# A nanobody against phosphoenolpyruvate carboxykinase

An aspartate on a loop of the target, phosphoenolpyruvate carboxykinase, is met by lysine, serine and arginine from the starting nanobody's CDR2. Nearby, CDR3 lies against aromatic and polar side chains of the target's helices.

Target sequence: MKKLFSVLTDDLEHCFVCDSSPVAIHHIFYGTSNRKKSETYGFLVPLHPYFHTNSDNAIHRGNKQLDLHLKQLAQSYYEENIGTREEFIKEFGRNYL

Starting nanobody: QVQLVESGGGVVQAGGSLRLSCAASGSSFIILTMAWYRQAPGNVRRLVAAIKTASGRTNYEDSVRGRFTISRDNAENTVSLQMNSLKPEDTAIYYCNVISQPRSSFDLDISWGQGTQVTVSS

Predicted starting complex, target first:
């Protein structure tokens, strides 16, 4: 198993949002090709299953805001440390900022 | 819902210190994370430091680690950022950010302050 890392947090054992355990590692840009890119750039955060996968409320209610927030954090990191906004859009498909 | 008031910015010489403060107020809510972001001219807004309110756990951007300390007052819903050993590259508008959950909802609310300027002279 490859060791996952995050550029957004030093703590992969507690939920990014609520600090609870257990967690799963959330790929900020998900889908077939974006999952690998998220792993490559470290665009990962730990989330308690309530926020990640395990309820109708994980994405549909508060997590639309959480999803956008995380993508904005990742894009901000990218533009500061990796490349331009145009390069980000080519890589990930749209501008989130 | 949640309203944020930042204070404590200003102009300081390199090597100096500043303390930023952010007070959260509003309707009934549970605060989950409090954070500071910064935005330098021509750049994007980026995380500086965050603290989880339940545990007090913190994380920091690498460039400020060891120089900045985030802390919270658990009674007053206030977060502070103590900034020591300031450098000209720390010059930016600093924004308070709060992730909260209204007591009546499982939805998250993500709120931002108006921003406070920090200028570090060489």
């Amino acid at each position: 198993m490859k060791k996952l890392f995050s550029v957004l947090t030093d703590d992969l054992e507690h939920c990014f949002v609520c600090d609870s355990s257990p967690v799963a590692i959330h790929h900020i840009f998900y889908g077939t090709s974006n999952r690998k890119k998220s792993e490559t750039y470290g665009f990962l955060v730990p989330l308690h299953p309530y926020f990640h996968t395990n309820s109708d409320n994980a994405i549909h209610r508060g997590n639309k805001q959480l999803d956008l927030h995380l993508k904005q954090l990742a894009q901000s990191y990218y533009e500061e440390n990796i490349g331009t906004r145009e390069e980000f859009i080519k890589e990930f498909g749209r501008n989130y900022l | 819902q949640v309203q944020l008031v930042e204070s404590g910015g200003g102009v300081v010489q390199a090597g100096g210190s500043l303390r930023l403060s952010c007070a959260a107020s509003g309707s009934s809510f549970i605060i989950l994370t409090m954070a500071w972001y910064r935005q330098a001219p021509g750049n994007v807004r980026r995380l500086v430091a965050a603290i989880k309110t339940a545990s007090g756990r913190t994380n920091y951007e690498d460039s400020v680690r060891g120089r900045f300390t985030i802390s919270r007052d658990n009674a007053e819903n206030t977060v502070s950022l103590q900034m020591n050993s300031l450098k000209p590259e720390d010059t930016a508008i600093y924004y308070c950010n709060v992730i909260s959950q209204p007591r009546s909802s499982f939805d998250l609310d993500i709120s931002w302050g108006q921003g406070t300027q920090v200028t570090v002279s060489s």

All structures and binding changes here are computed, not measured. Numbering is sequential along each chain, without an antibody scheme. Each round alters the working design, the best so far, and its replacements are carried forward only where stated.

## The aspartate loop and the CDR3 patch

With R57F/L108G, predicted association with the target deteriorates. Arg57 in CDR2 forms a salt bridge with target Asp19, while Leu108 in CDR3 rests on target Val17, Phe51 and Leu66. The variant gives up both a charge and a hydrophobic side chain, and cannot be placed reliably. Either loss could be responsible.

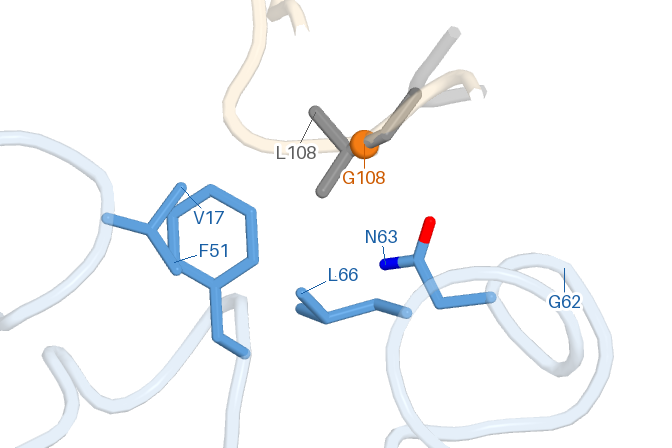
L108G near target Val17, Phe51 and Leu66, with the old side chain in gray, the new in orange and target residues in blue. Only one of the repeated predictions is pictured each time, with dashes for its possible hydrogen bonds; only those that persist from model to model count as bonds in the text.

Against N59I/D107Q, the working design remains the better predicted binder. Asn59 in CDR2 only grazes the target, whereas Asp107 in CDR3 lies against target Arg61 and hydrogen-bonds to the backbone of Gly62. Both replacements alter polarity, but the new binding mode is uncertain and their effects cannot be separated.

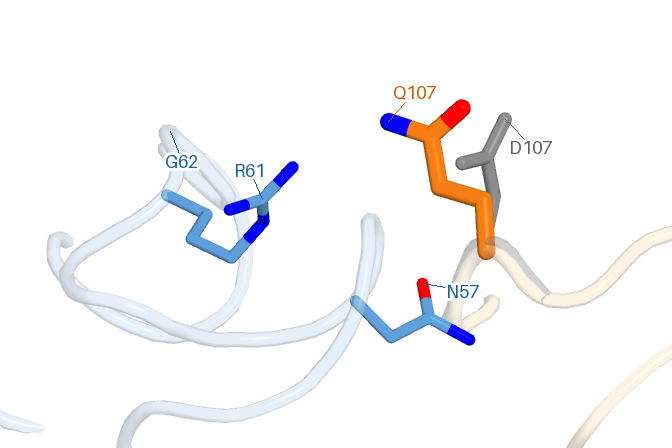
D107Q beside target Asn57, Arg61 and Gly62.

When L32M/R57L is applied, modelled binding goes down. Leu32 in CDR1 contacts target Val17, and methionine keeps its hydrophobic character. Leucine at 57 cannot pair with target Asp19, a plausible cost, although no dependable structure emerges to confirm it.

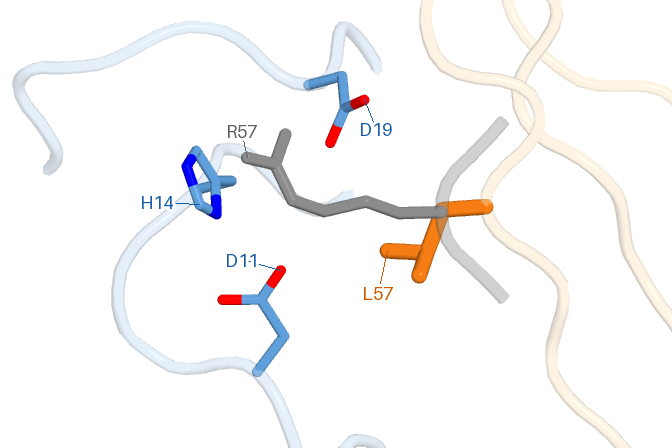
R57L beside target Asp11, His14 and Asp19.

Relative to the working design, K52S/D107E makes the predicted interaction weaker. Lys52 in CDR2 lies along target Phe16 and forms a salt bridge with Asp19. Serine may be too short to cover this loop, while glutamate at 107 preserves the charge. The variant's placement is unresolved.

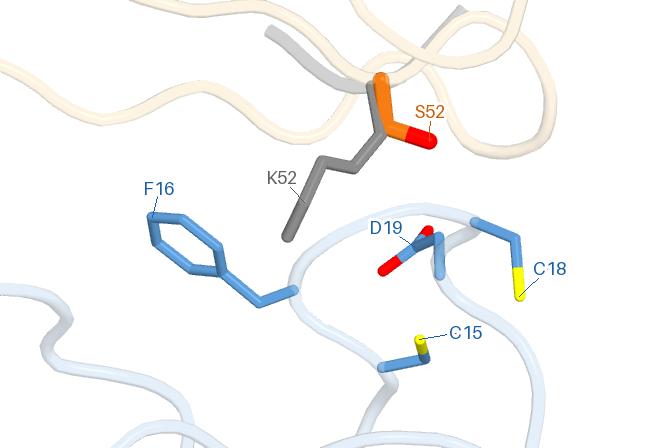
K52S beside target Cys15, Phe16, Cys18 and Asp19.

L108P/D109H is a predicted upgrade to binding and enters the working design. Pro108 retains contact with target Phe51 and Leu66, but loses leucine's contact with Val17 and its backbone hydrogen bond to Gln65. His109, like the aspartate before it, only brushes target Gln65. These contacts do not explain the gain, which might reflect a stiffer CDR3 or the removal of a negative charge.

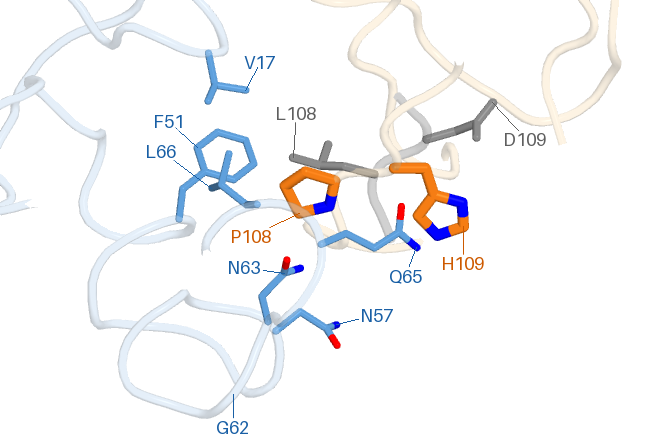
L108P/D109H near target Val17, Phe51, Gln65 and Leu66.

## The hydrophobic surface and its margins

L32I/F106L appears to hurt binding in the model. Ile32 reaches target Cys18 as well as Val17, but Leu106 in CDR3 touches only target Tyr50, where phenylalanine also reached Phe51. Elsewhere, Lys52 loses target Phe16 and its salt bridge to Asp19, and Arg57 loses a salt bridge to target Asp11. Reshaping these hydrophobic contacts may shift CDR2 as well.

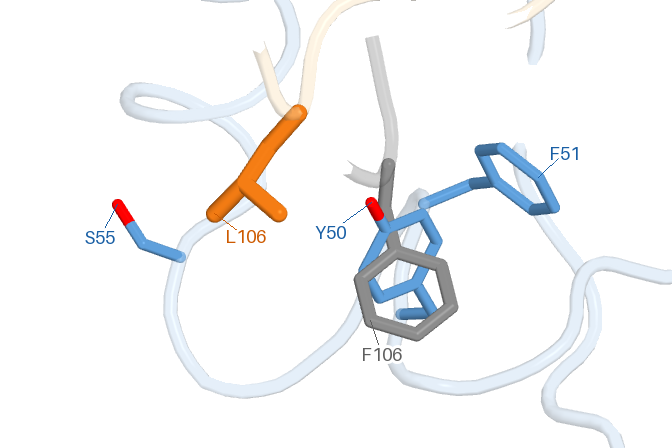
F106L beside target Tyr50, Phe51 and Ser55.

With N59M, predicted association deteriorates sharply. Asn59 makes only glancing contact with target Leu8, and the variant has no trustworthy placement. So marginal a contact does not account for the size of the loss.

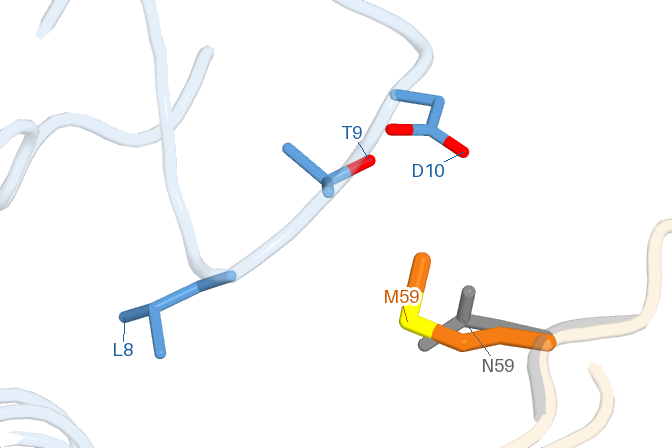
N59M laid onto the earlier design's pose, near target Leu8, Thr9 and Asp10.

Compared with N97F, the working design is by far the better predicted binder. Asn97, at the base of CDR3, scarcely reaches target His69. An aromatic ring might crowd this spot or disturb the loop, but the modelled complex is too uncertain to tell.

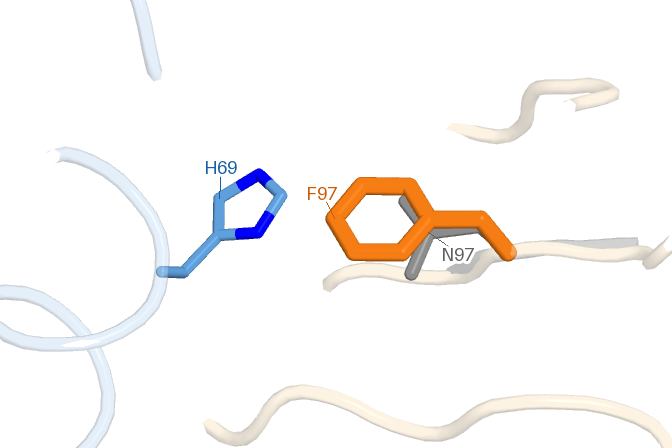
N97F near target His69.

When L32V/I99M is applied, computed binding falls steeply and the arrangement becomes unreliable. Valine shortens the side chain that meets target Val17. Methionine replaces the branched Ile99 of CDR3, which lies just within reach of target Val17 and His69. Both are hydrophobic, so shape is the likelier problem.

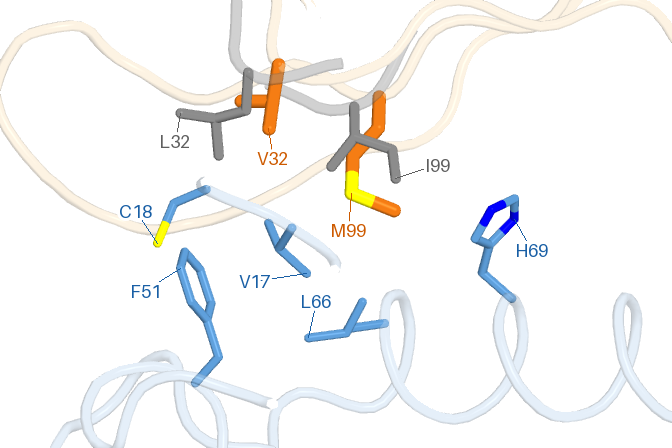
L32V/I99M near target Val17, Cys18, Phe51, Leu66 and His69.

Relative to the working design, F106Y/I110F makes the modelled interaction much weaker. Phe106 rests on target Tyr50 and Phe51. Ile110 in CDR3 contacts target Gln65 and His69, with a backbone hydrogen bond to Gln65. The added hydroxyl or the larger ring may fit poorly, but no clear binding mode distinguishes these possibilities.

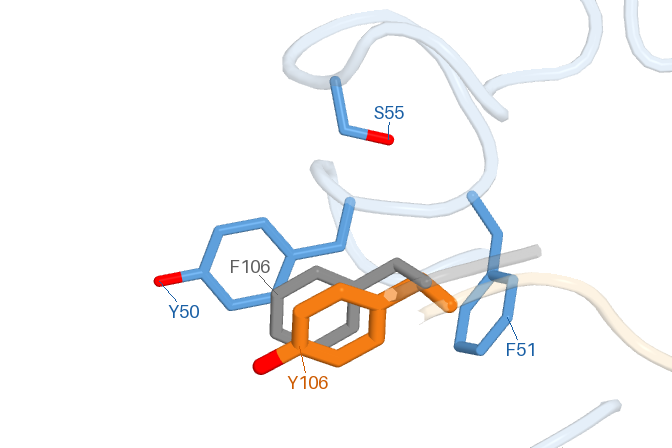
F106Y beside target Tyr50, Phe51 and Ser55.

## CDR2 along the target loop

K52Y is a large predicted upgrade and joins the working design. Tyrosine gives up lysine's salt bridge to target Asp19 and its hydrogen bond to the Cys15 backbone, but keeps the bond to the Phe16 backbone. It now lies along target Phe16, Val17, Cys18 and Asp19. This broader coverage apparently outweighs the lost charge and the loss of a backbone hydrogen bond between framework Arg45 and target Ser76. Arg57 still pairs with target Asp19.

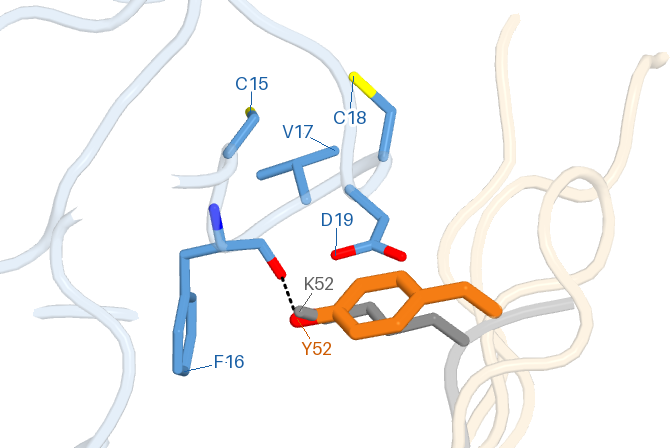
K52Y beside the target loop from Cys15 to Asp19.

R57N appears to hurt predicted binding severely. Arg57 forms salt bridges with target Asp11 and Asp19, and the short, neutral asparagine can replace neither. The variant cannot be positioned with certainty, but this isolated replacement suggests that a long, positive side chain is needed here.

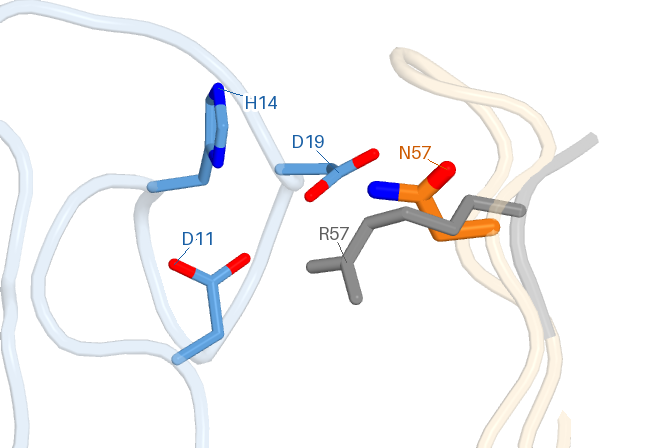
R57N laid onto the earlier design's pose, near target Asp11, His14 and Asp19.

With Y52I/P108Q, modelled association deteriorates greatly, leaving no reliable complex. Isoleucine lacks the ring and hydroxyl that Tyr52 presents to the target loop. Glutamine brings a polar group to where Pro108 meets target Phe51, Asn63 and Leu66. Either could explain the decline.

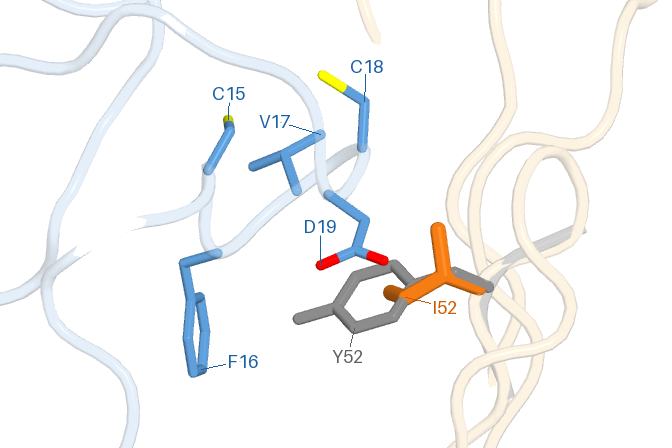
Y52I laid onto the earlier design's pose, beside target Cys15 through Asp19.

Against R57Y/I99V, the working design is again much the better predicted binder. Valine trims a side chain that only skims target Val17 and His69, while tyrosine removes the charge facing target Asp11 and Asp19. The geometry is undetermined, but the result with R57N makes the lost arginine the likelier cause.

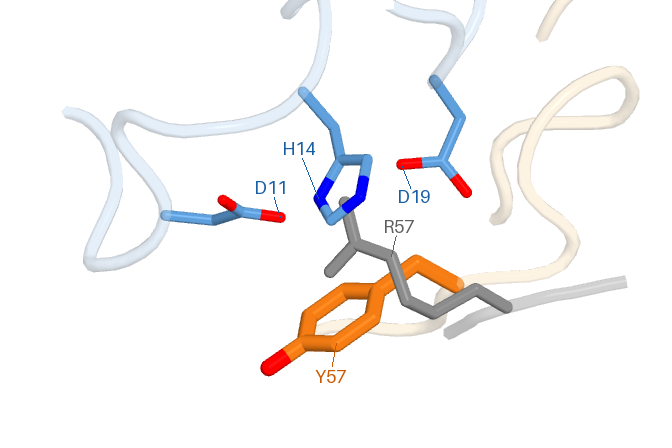
R57Y laid onto the earlier design's pose, near target Asp11, His14 and Asp19.

## CDR3 and the neighbouring acidic site

When D107E is applied, predicted binding stays about level, and Asp107 is retained. Both acids rest against target Gly62, so the extra length seems tolerated. This suggests that K52S drove the earlier K52S/D107E loss, although the background has since changed.

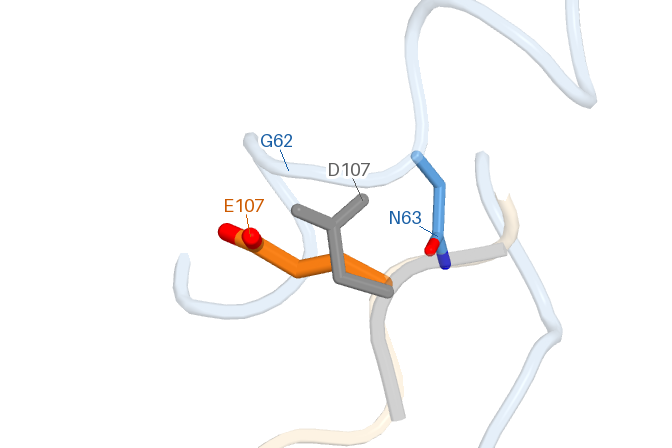
D107E beside target Gly62 and Asn63.

Relative to the working design, now carrying Tyr52, F106Y/I110F again makes the predicted interaction much weaker. The fate of the contacts from Phe106 to target Tyr50 and Phe51, and from Ile110 to target Gln65 and His69, is unclear. The altered CDR2 evidently does not compensate for this pair.

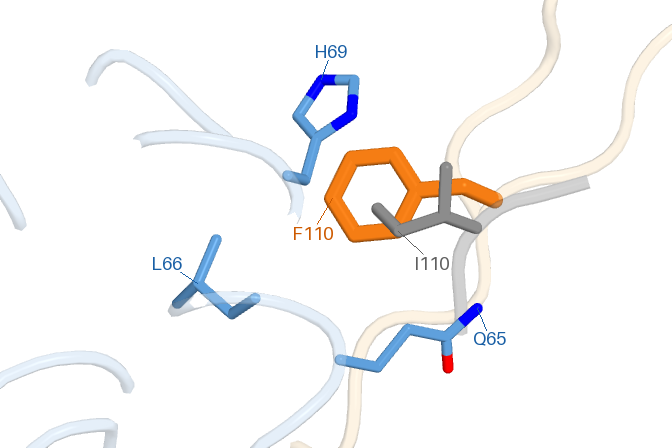
I110F beside target Gln65, Leu66 and His69.

P108G is a large downgrade to computed binding, with no convincing placement. Glycine removes the ring that meets target Phe51, Asn63 and Leu66, and frees the backbone. Lost hydrophobic contact and added flexibility are both plausible causes, consistent with the round containing L108G.

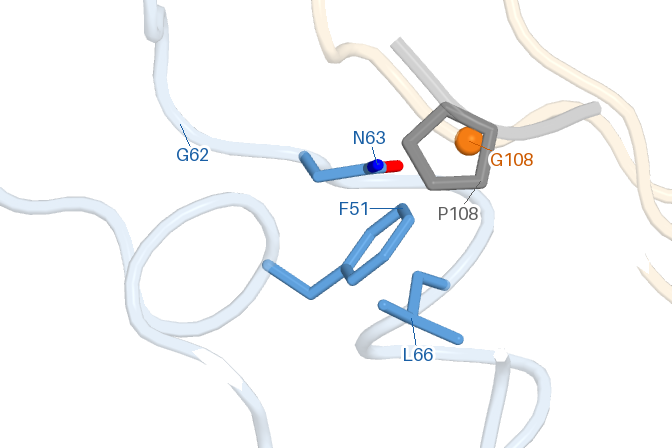
P108G beside target Phe51, Gly62, Asn63 and Leu66.

R57W/D107N appears to hurt modelled binding badly. Tryptophan cannot reproduce arginine's salt bridges to target Asp11 and Asp19, and asparagine neutralizes the side chain beside target Gly62. The structure is uncertain, but loss of Arg57 could suffice.

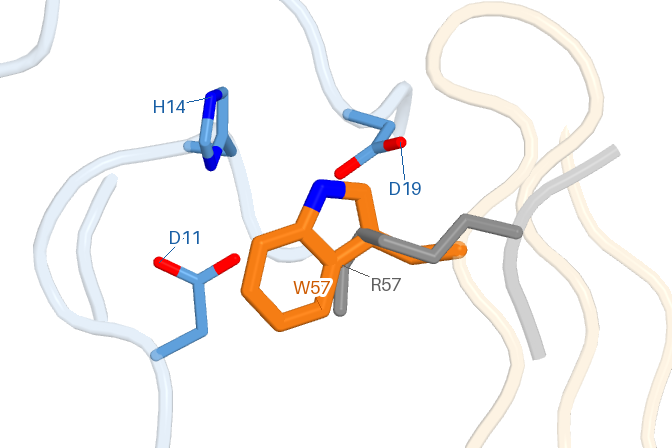
R57W laid onto the earlier design's pose, near target Asp11, His14 and Asp19.

With P108L/I110V, predicted association improves, and both replacements are kept. Leu108 gives up proline's contact with target Leu66, but keeps Phe51 and Asn63, reaches Val17 and donates a backbone hydrogen bond to Asn63, which proline cannot do. Val110 preserves isoleucine's interactions with target Gln65 and His69. Binder Leu32 gains contact with target Cys18, and binder Thr33 and Ile99 settle against target Val17, though Thr33 loses its hydrogen bond there. Closer packing may explain the gain, but neither replacement can be credited alone.

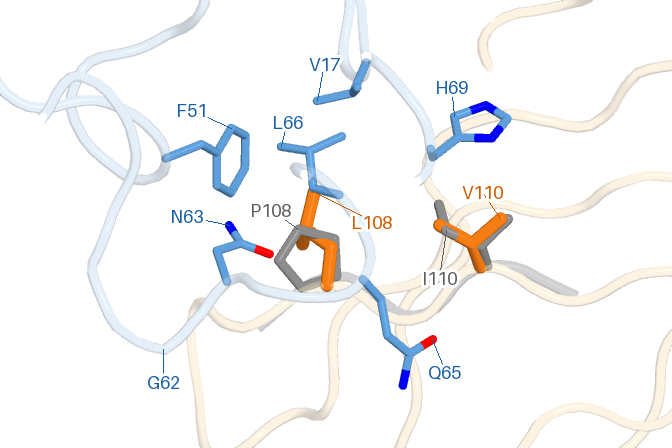
P108L/I110V near target Val17, Phe51, Asn63, Gln65 and His69.

## What the target asks of a binder

The best design carries K52Y/D109H/I110V, with position 108 back at its original leucine. It is predicted to bind far better than the starting nanobody, and its interface is modelled with confidence.

Final nanobody: QVQLVESGGGVVQAGGSLRLSCAASGSSFIILTMAWYRQAPGNVRRLVAAIYTASGRTNYEDSVRGRFTISRDNAENTVSLQMNSLKPEDTAIYYCNVISQPRSSFDLHVSWGQGTQVTVSS

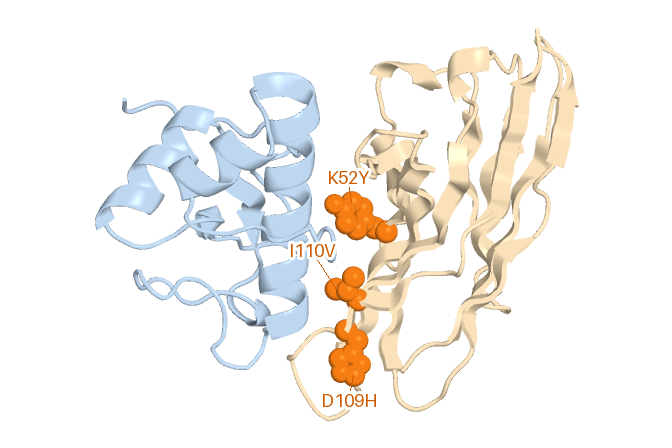
The final complex, with the target in pale blue, the binder in pale orange and side chains that differ from the start as orange spheres.

In CDR2, the predictions favor arginine at 57, facing target Asp11 and Asp19, and tyrosine at 52, spread along the Phe16 to Asp19 loop. Binder Ser55 adds a hydrogen bond to target Asp19.

Around target Val17, Tyr50 and Phe51, they favor hydrophobic side chains on the binder: Leu32, Ile99, Phe106 and leucine or proline at 108. Valine or isoleucine at 110 suits target Gln65 and His69, and either acid serves at 107. His109 contacts target Gln65, though its own contribution is never isolated. Framework Tyr37, Val44, Arg46 and Trp112 extend the interface along the target helix from His69 to Glu80, but remain untested.

The predictions argue against a neutral residue at 57, glycine at 108, methionine at 59 and phenylalanine at 97. On the weaker evidence of paired replacements, they also disfavor serine or isoleucine at 52, exchanging Leu32 or Phe106, and an aromatic ring at 110.